The binder covered a surface of its target, a DUF4326 domain-containing protein from Micromonospora, that was made mostly of loops. There, exposed aromatic rings and leucines lay among positively charged arginines.

Target sequence: MSGSEPVVGDFAAGEGRRRRVRVQGDLYHPVVPPGAVYVGRQGFGLRRSPWANPFSLRKHDRAEALRLYRQWLVGQPALVDRARRELTGKQLACWCRVEDACHADVLAEIIG

The starting binder, a 123-residue nanobody: DVQLVESGGGLVQPGGSLRLSCAASGRTSSILLMGWFRQAPGKEREFIGAINWRTGKIYYALSEKGRFTISRDNSKNTLYLQMNSLRPEDTAVYYCAALVRDGNDEYDYTMYWGQGTLVTVSS

The predicted pose of the binder on its target:
Amino acid sequence: MSGSEPVVGDFAAGEGRRRRVRVQGDLYHPVVPPGAVYVGRQGFGLRRSPWANPFSLRKHDRAEALRLYRQWLVGQPALVDRARRELTGKQLACWCRVEDACHADVLAEIIG
Amino acid sequence: DVQLVESGGGLVQPGGSLRLSCAASGRTSSILLMGWFRQAPGKEREFIGAINWRTGKIYYALSEKGRFTISRDNSKNTLYLQMNSLRPEDTAVYYCAALVRDGNDEYDYTMYWGQGTLVTVSS
């Protein structure tokens, strides 16, 4: 096969967001895409992820919630180590719109 | 925030019926959906069914065999679970749950739980 498609540079910008995928379906019938791991809050048909964002957008604006999430996550080395073991090579699924900054982007950045 | 209070649990003989209630208070205008779960001793919490709080559309778990009926009274912000033909294996703590909107996006939510109500089916 003459397929020479090393597109390493294509993922440099926004890699955290590219590693993120949106949960399909709706709140009643969520579908986690194949090859992804759900990293959001508990819902009907979705178990709470250990990496769910505990900081509510009712109490914080999005930037503040994500800053607090980063502090919360890095303060837990065992949880980060677990994420590296379980999430490496996997897309991270959440409900956030692709254009919105999301805790899954922060998680992807931290675990590398 | 939303508070959920279940009631109506108790001891019932096999073949009997029981109606559970779950009264919601607080930010009830932000409720997206409400539903019922149960947890039998030594088992994981099991989904029973849910209702879309805006439209009234009802969804049941695939394992549900038609003995349980979900309904609501919007004027009282109350969810119901009618359980018929009860069996000993239905013995569990029954929990009410709600998904409540947190932000402008309907998928930005928090899940709230009641404290549970015990149903014991025994002769």
């Amino acid at each position: 096969m003459s397929g020479s498609e090393p597109v390493v540079g294509d993922f440099a910008a926004g890699e955290g967001r590219r590693r993120r995928v949106r949960v399909q379906g709706d709140l009643y019938h969520p579908v986690v895409p194949p090859g992804a791991v759900y990293v959001g809050r508990q819902g009907f048909g979705l178990r709470r992820s250990p990496w769910a964002n505990p900081f509510s957008l009712r109490k914080h604006d999005r930037a503040e919630a994500l800053r607090l999430y980063r502090q919360w996550l890095v303060g837990q080395p065992a949880l980060v180590d677990r994420a590296r073991r379980e999430l490496t090579g996997k897309q991270l699924a959440c409900w956030c719109r692709v254009e919105d900054a999301c805790h899954a982007d922060v998680l992807a950045e931290i675990i590398g | 925030d939303v508070q959920l209070v279940e009631s109506g649990g108790g001891l019932v003989q096999p073949g009997g019926s029981l109606r559970l209630s779950c009264a919601a208070s607080g930010r009830t205008s932000s409720i997206l959906l409400m539903g019922w779960f149960r947890q039998a001793p030594g088992k994981e919490r099991e989904f029973i069914g849910a209702i879309n709080w805006r439209t009234g559309k009802i969804y049941y778990a695939l394992s549900e065999k038609g003995r349980f009926t979900i309904s609501r009274d919007n004027s009282k912000n109350t969810l119901y679970l009618q359980m018929n033909s009860l069996r000993p294996e239905d013995t569990a703590v029954y929990y009410c749950a709600a998904l409540v909107r947190d932000g402008n996006d309907e998928y930005d939510y928090t899940m709230y739980w009641g404290q549970g109500t015990l149903v014991t089916v025994s002769s």

Every structure and outcome below came from computation, and none from measurement at the bench. Residues are numbered sequentially along each chain, without an antibody numbering scheme.

At the start, binder residues Leu33, Phe37, Phe47, Ala50, Ala97, Leu99 and Met111 surrounded target Phe44. The binder's CDR2 loop met target Tyr28 and His29, while its long CDR3 reached across target Arg41, Leu57, Arg58 and Trp95. Each variant was built on the running best, and its swaps were carried forward only if the prediction improved.

## Variant 1: D105W

D105W yielded a binder predicted to grip the target about as firmly as the starting design. In CDR3, Asp105 had sat near the like charge of target Asp100. Tryptophan removed that pairing and rested against target Trp95, Cys96 and Arg97. Losses elsewhere, including a hydrogen bond from binder Asp102 to target Ser56, may have offset the new packing.

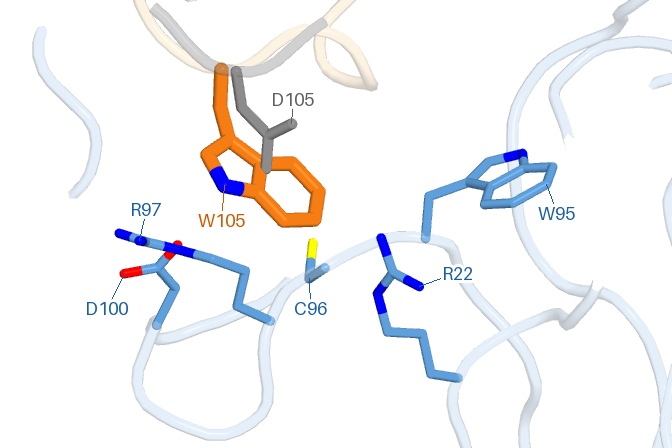
D105W beside target Trp95, Cys96, Arg97 and Asp100, with the old side chain gray, the new one orange and target residues blue. Each close-up shows one of several predicted models, with close polar atoms joined by dashes; the text counts only contacts that most of the models share.

## Variant 2: G103T

The G103T variant gained predicted affinity and became the running best. Gly103 in CDR3 had made no steady contact, and threonine only grazed target Leu57, although binder Asp108 gained a salt bridge to target Arg62. Threonine restricts a backbone more than glycine does, so the benefit may have come from a steadier loop.

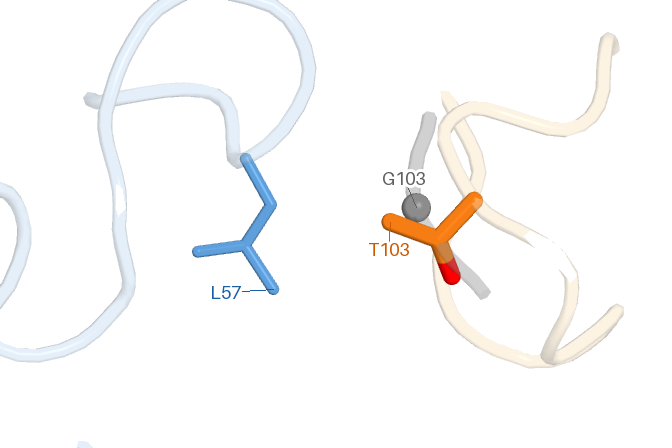
G103T beside target Leu57.

## Variant 3: L32I/L33I

Predicted affinity for the L32I/L33I variant stayed about level with the running best. In CDR1, Ile33 met target Leu27, Tyr28 and Phe44 just as leucine had, while position 32 gave up only a glancing contact. Exchanging one hydrophobic isomer for another apparently changed little.

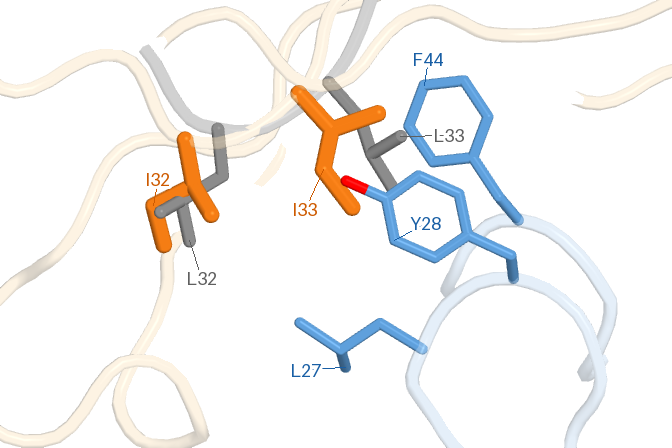
L32I/L33I near target Leu27, Tyr28 and Phe44.

## Variant 4: L33F/E106T

L33F/E106T yielded a binder expected to hold the target less firmly than the running best. Phe33 kept leucine's partners, and CDR3 position 106 still only brushed target Leu27. However, binder Ala97 lost contact with target Phe44, and binder Tyr107 with target Asp26. The larger ring may have crowded the pocket around Phe44, though neither swap was tested alone.

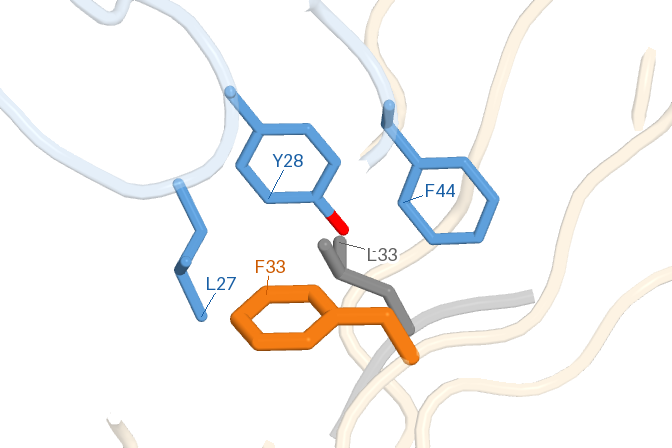
L33F with target Leu27, Tyr28 and Phe44.

## Variant 5: L33V/T103I

The L33V/T103I variant suffered a large loss of predicted affinity. Binder Leu33 had lain against target Leu27, Tyr28 and Phe44, and binder Thr103 had skimmed target Leu57. The new binder could not be placed reliably on the target, so no contacts were available to explain the loss or assign it to either swap.

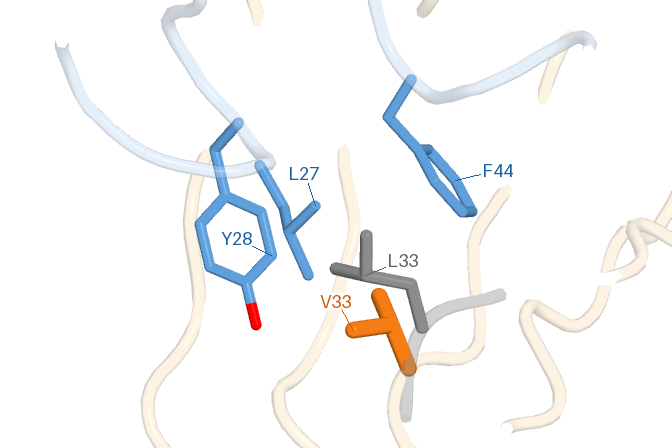
L33V shown with target Leu27, Tyr28 and Phe44.

## Variant 6: L32I/Y109F

Predicted affinity for the L32I/Y109F variant was essentially unchanged. Ile32 settled against target Leu27 as binder Leu33 left it. In CDR3, Phe109 lacked tyrosine's hydrogen bond to the backbone of target Gln42 and its contact with Gly43. It still leaned on target Leu27 and Trp95 and kept a backbone hydrogen bond to Arg41, suggesting that the hydroxyl was dispensable.

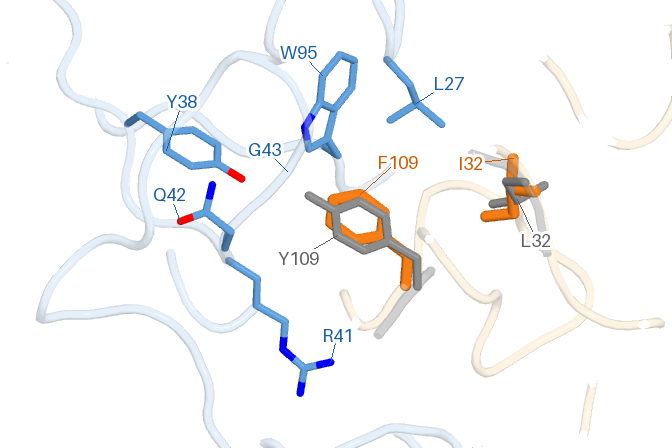
L32I/Y109F with target Leu27, Arg41, Gln42 and Trp95.

## Variant 7: Y109T

Y109T yielded a binder modelled to grip about as firmly as the running best. Threonine gave up the ring's contacts with target Leu27, Gly43 and Trp95, retaining only the backbone hydrogen bond to target Arg41. Such a bond needs no particular side chain, which may explain the tolerance.

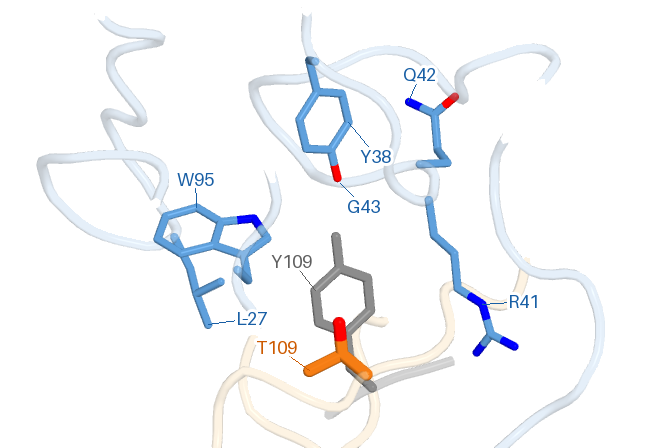
Y109T among target Leu27, Arg41, Gly43 and Trp95.

## Variant 8: T110F

The T110F variant gained computed affinity, and the swap joined G103T in the running best. Thr110 in CDR3 had scarcely reached target Arg41 and Ser56, whereas phenylalanine pressed against both and against Pro54. An aromatic ring can lie along an arginine side chain or a proline, so fuller packing probably helped. Binder Asp102 also exchanged its salt bridge with target Arg41 for hydrogen bonds to the backbone of target Leu57 and Arg58.

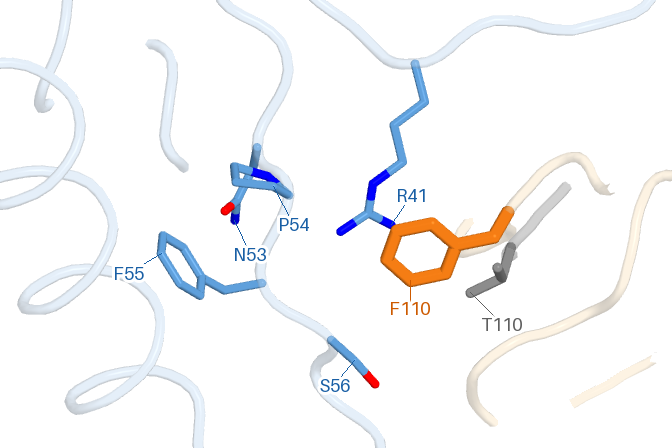
T110F beside target Arg41, Pro54 and Ser56.

## Variant 9: L32W/D102E

Predicted affinity for the L32W/D102E variant fell sharply. Trp32 made fuller contact with target Leu27 than leucine had. In CDR3, Glu102 preserved aspartate's hydrogen bond to target Ser56 and salt bridge to Arg58, but lost the bonds to the backbone of Leu57 and Arg58. An extra methylene may have misplaced the carboxylate, although the bulky tryptophan could also have been responsible.

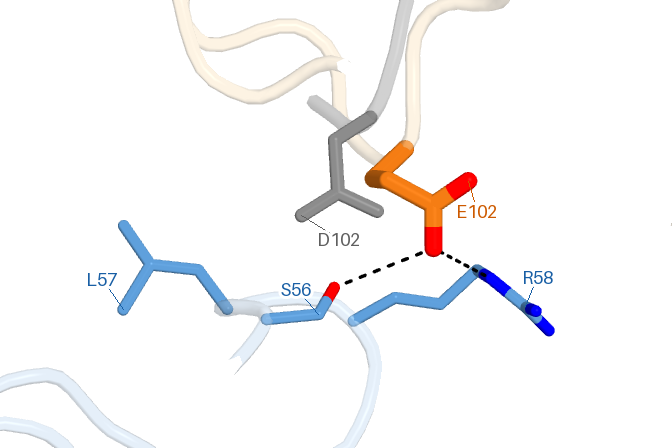
D102E beside target Ser56, Leu57 and Arg58.

## Variant 10: D108V/F110Q

D108V/F110Q yielded a binder predicted to grip far less firmly than the running best. Valine could not replace the salt bridge from binder Asp108 to target Arg41 and found no steady partner. Gln110 lost the ring's packing and, with the binder shifted on the target, merely brushed target Gly16. Removing both of these contacts with Arg41 together may have unseated CDR3.

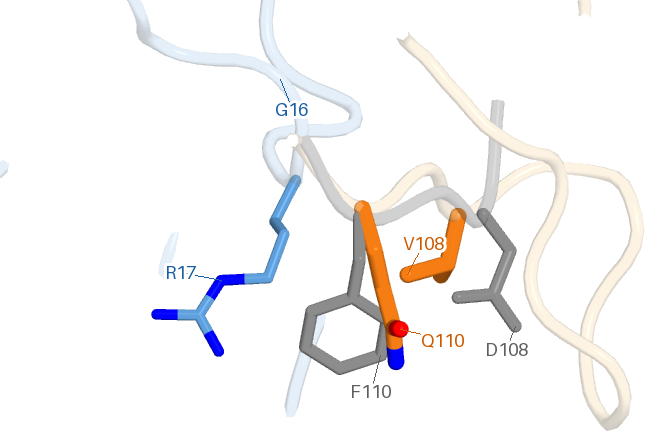
D108V/F110Q near target Gly16 and Arg17, with the old binder laid onto the new pose.

## Variant 11: D108S

The D108S variant lost predicted affinity. Short, neutral serine only skirted target Arg41 and Leu57, where aspartate had formed a salt bridge to Arg41. Binder Asp102 took over that bridge but gave up its own with target Arg58. This single swap suggested that the loop benefited from having an acid for each arginine.

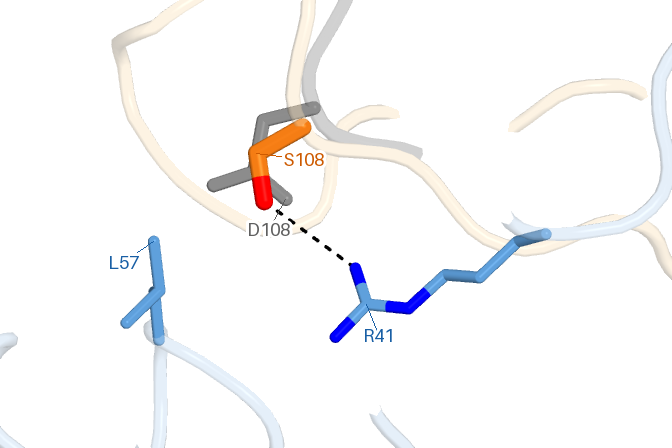
D108S beside target Arg41 and Leu57.

## Variant 12: Y109F/F110S

Predicted affinity for the Y109F/F110S variant went down. Phe109 stayed against target Leu27 and Trp95 but left Gln42 and Gly43. Ser110 hardly reached target Arg41 and Ser56, and binder Asp102 lost its hydrogen bonds to the target backbone. This resembled a reversal of T110F, making position 110 the likelier cause, though the swaps were not separated.

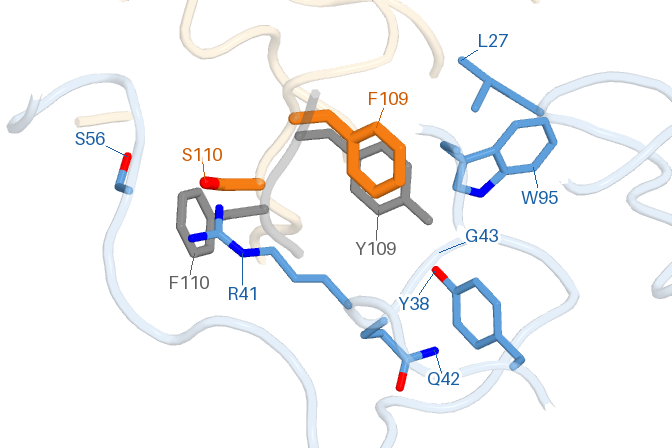
Y109F/F110S with target Leu27, Arg41, Ser56 and Trp95.

## Variant 13: L33A/Y109F

L33A/Y109F yielded a binder predicted to grip more firmly, and both swaps entered the running best. Ala33 released target Leu27 but still met Tyr28 and Phe44, while binder Phe109 behaved as in the previous variant. Binder Ala50 now reached target Tyr28, and target His29 gained a backbone hydrogen bond from binder Tyr60 and packing from binder Leu62. A smaller residue at 33 may have let this face settle closer, but the gain could be credited only to the pair.

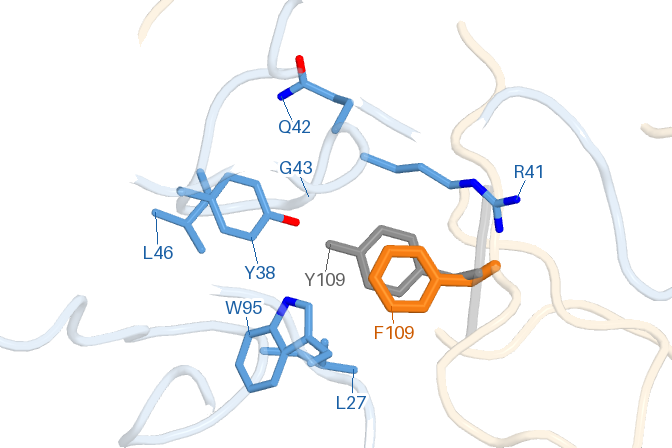
Y109F among target Leu27, Arg41, Gln42, Gly43 and Trp95.

## Variant 14: D105N/F110E

The D105N/F110E variant roughly kept its predicted affinity. Asn105 shed both a salt bridge to target Arg62 and the repulsion from target Asp100. Glu110 replaced the ring's packing with a salt bridge to target Arg41 and a hydrogen bond to Ser56. Polar bonds thus seemed able to substitute for aromatic contact here, at least alongside D105N.

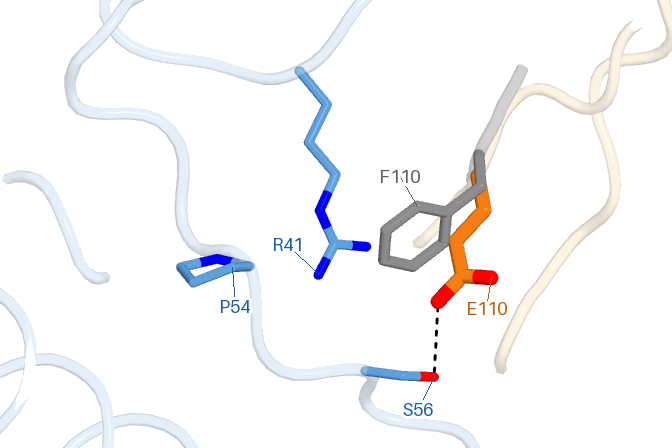
F110E beside target Arg41, Pro54 and Ser56.

## Variant 15: Y59V

Predicted affinity for the Y59V variant stayed about the same. Tyr59 in CDR2 had covered target Tyr28 and His29, while valine reached only Tyr28. Binder Arg45 gained a backbone hydrogen bond to target Arg47, which may have compensated, or the ring may simply have contributed little.

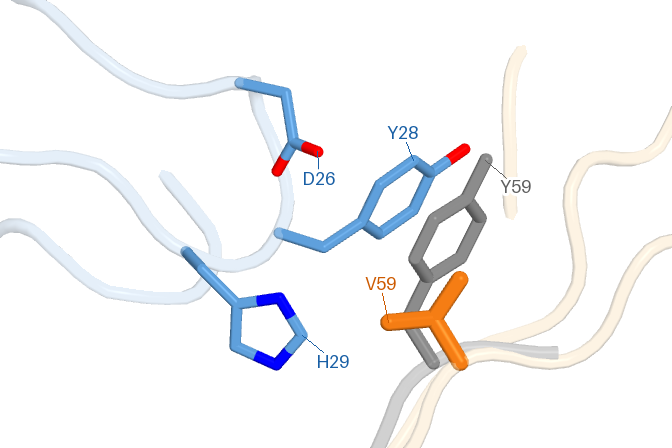
Y59V near target Asp26, Tyr28 and His29.

## Variant 16: M111T

M111T yielded a binder expected to hold on about as firmly as the running best. Met111 in CDR3 had stretched along target Gln42, Gly43 and Phe44. Threonine touched only Gln42 but hydrogen-bonded to its backbone, apparently an even trade for the lost packing.

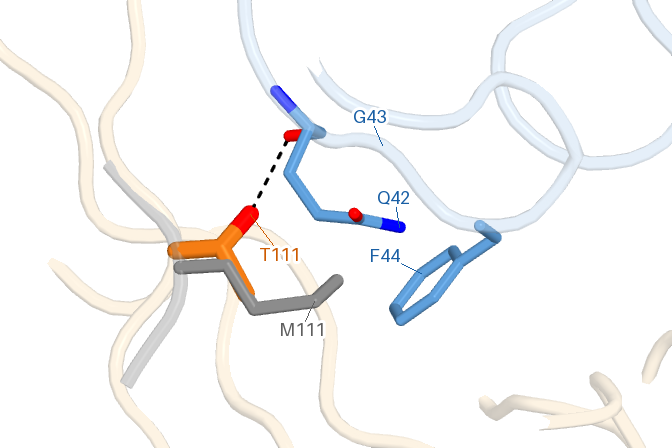
M111T beside target Gln42, Gly43 and Phe44.

## Variant 17: F109A

The F109A variant largely kept its computed affinity, leaving the running best in place. Alanine lost the packing against target Leu27 and Trp95, and even the backbone hydrogen bond to target Arg41 faded to a light touch. That bond therefore could not fully account for the tolerance at binder position 109, which the contacts left unexplained.

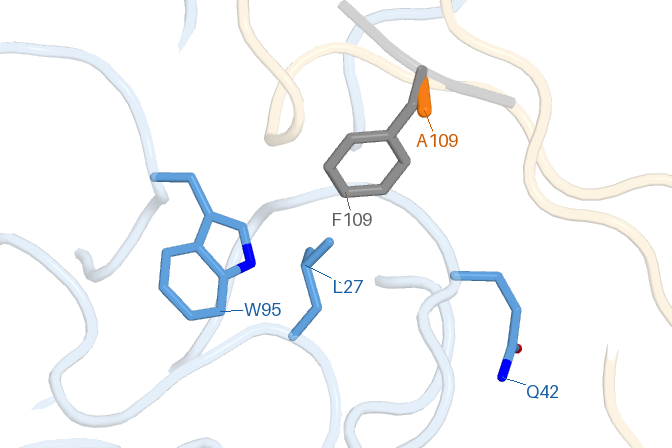
F109A near target Leu27, Gln42 and Trp95.

## The final design and its interface

The overall best design carried L33A/G103T/Y109F/T110F. Its interface was modelled with confidence, and its predicted binding was far better than that of the start.

Final sequence: DVQLVESGGGLVQPGGSLRLSCAASGRTSSILAMGWFRQAPGKEREFIGAINWRTGKIYYALSEKGRFTISRDNSKNTLYLQMNSLRPEDTAVYYCAALVRDTNDEYDFFMYWGQGTLVTVSS

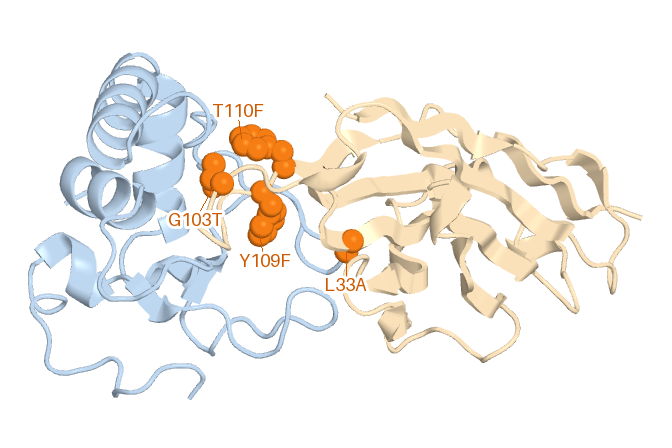
The whole final complex, with the target pale blue, the binder pale orange and side chains that differ from the start as orange spheres.

The predictions favored a binder that served two kinds of surface. Around target Tyr28 and Phe44, they favored a hydrophobic pocket, formed in the final design by binder Ala33, Phe37, Phe47, Ala50, Leu99 and Met111. Alanine, leucine and isoleucine were all accommodated at 33. Variants with phenylalanine or valine there fared worse, so size alone gave no rule, and every change at 33 came with a second swap.

Around target Arg41 and Ser56 to Arg58, the predictions favored an acidic, closely fitted CDR3. That meant aspartates at binder positions 102 and 108, threonine over glycine at 103, and a side chain at 110 able to engage Arg41 and Ser56, whether by phenylalanine's packing or, apparently, glutamate's polar bonds. The clearest thing to avoid was removing the charge at 108. Glutamate at 102, isoleucine at 103 and serine or glutamine at 110 were also suspect, each having appeared in a pair with weaker predicted binding.

Binder positions 59, 105, 109 and 111 accepted quite different side chains with little predicted change, even though each touched the target in the final model.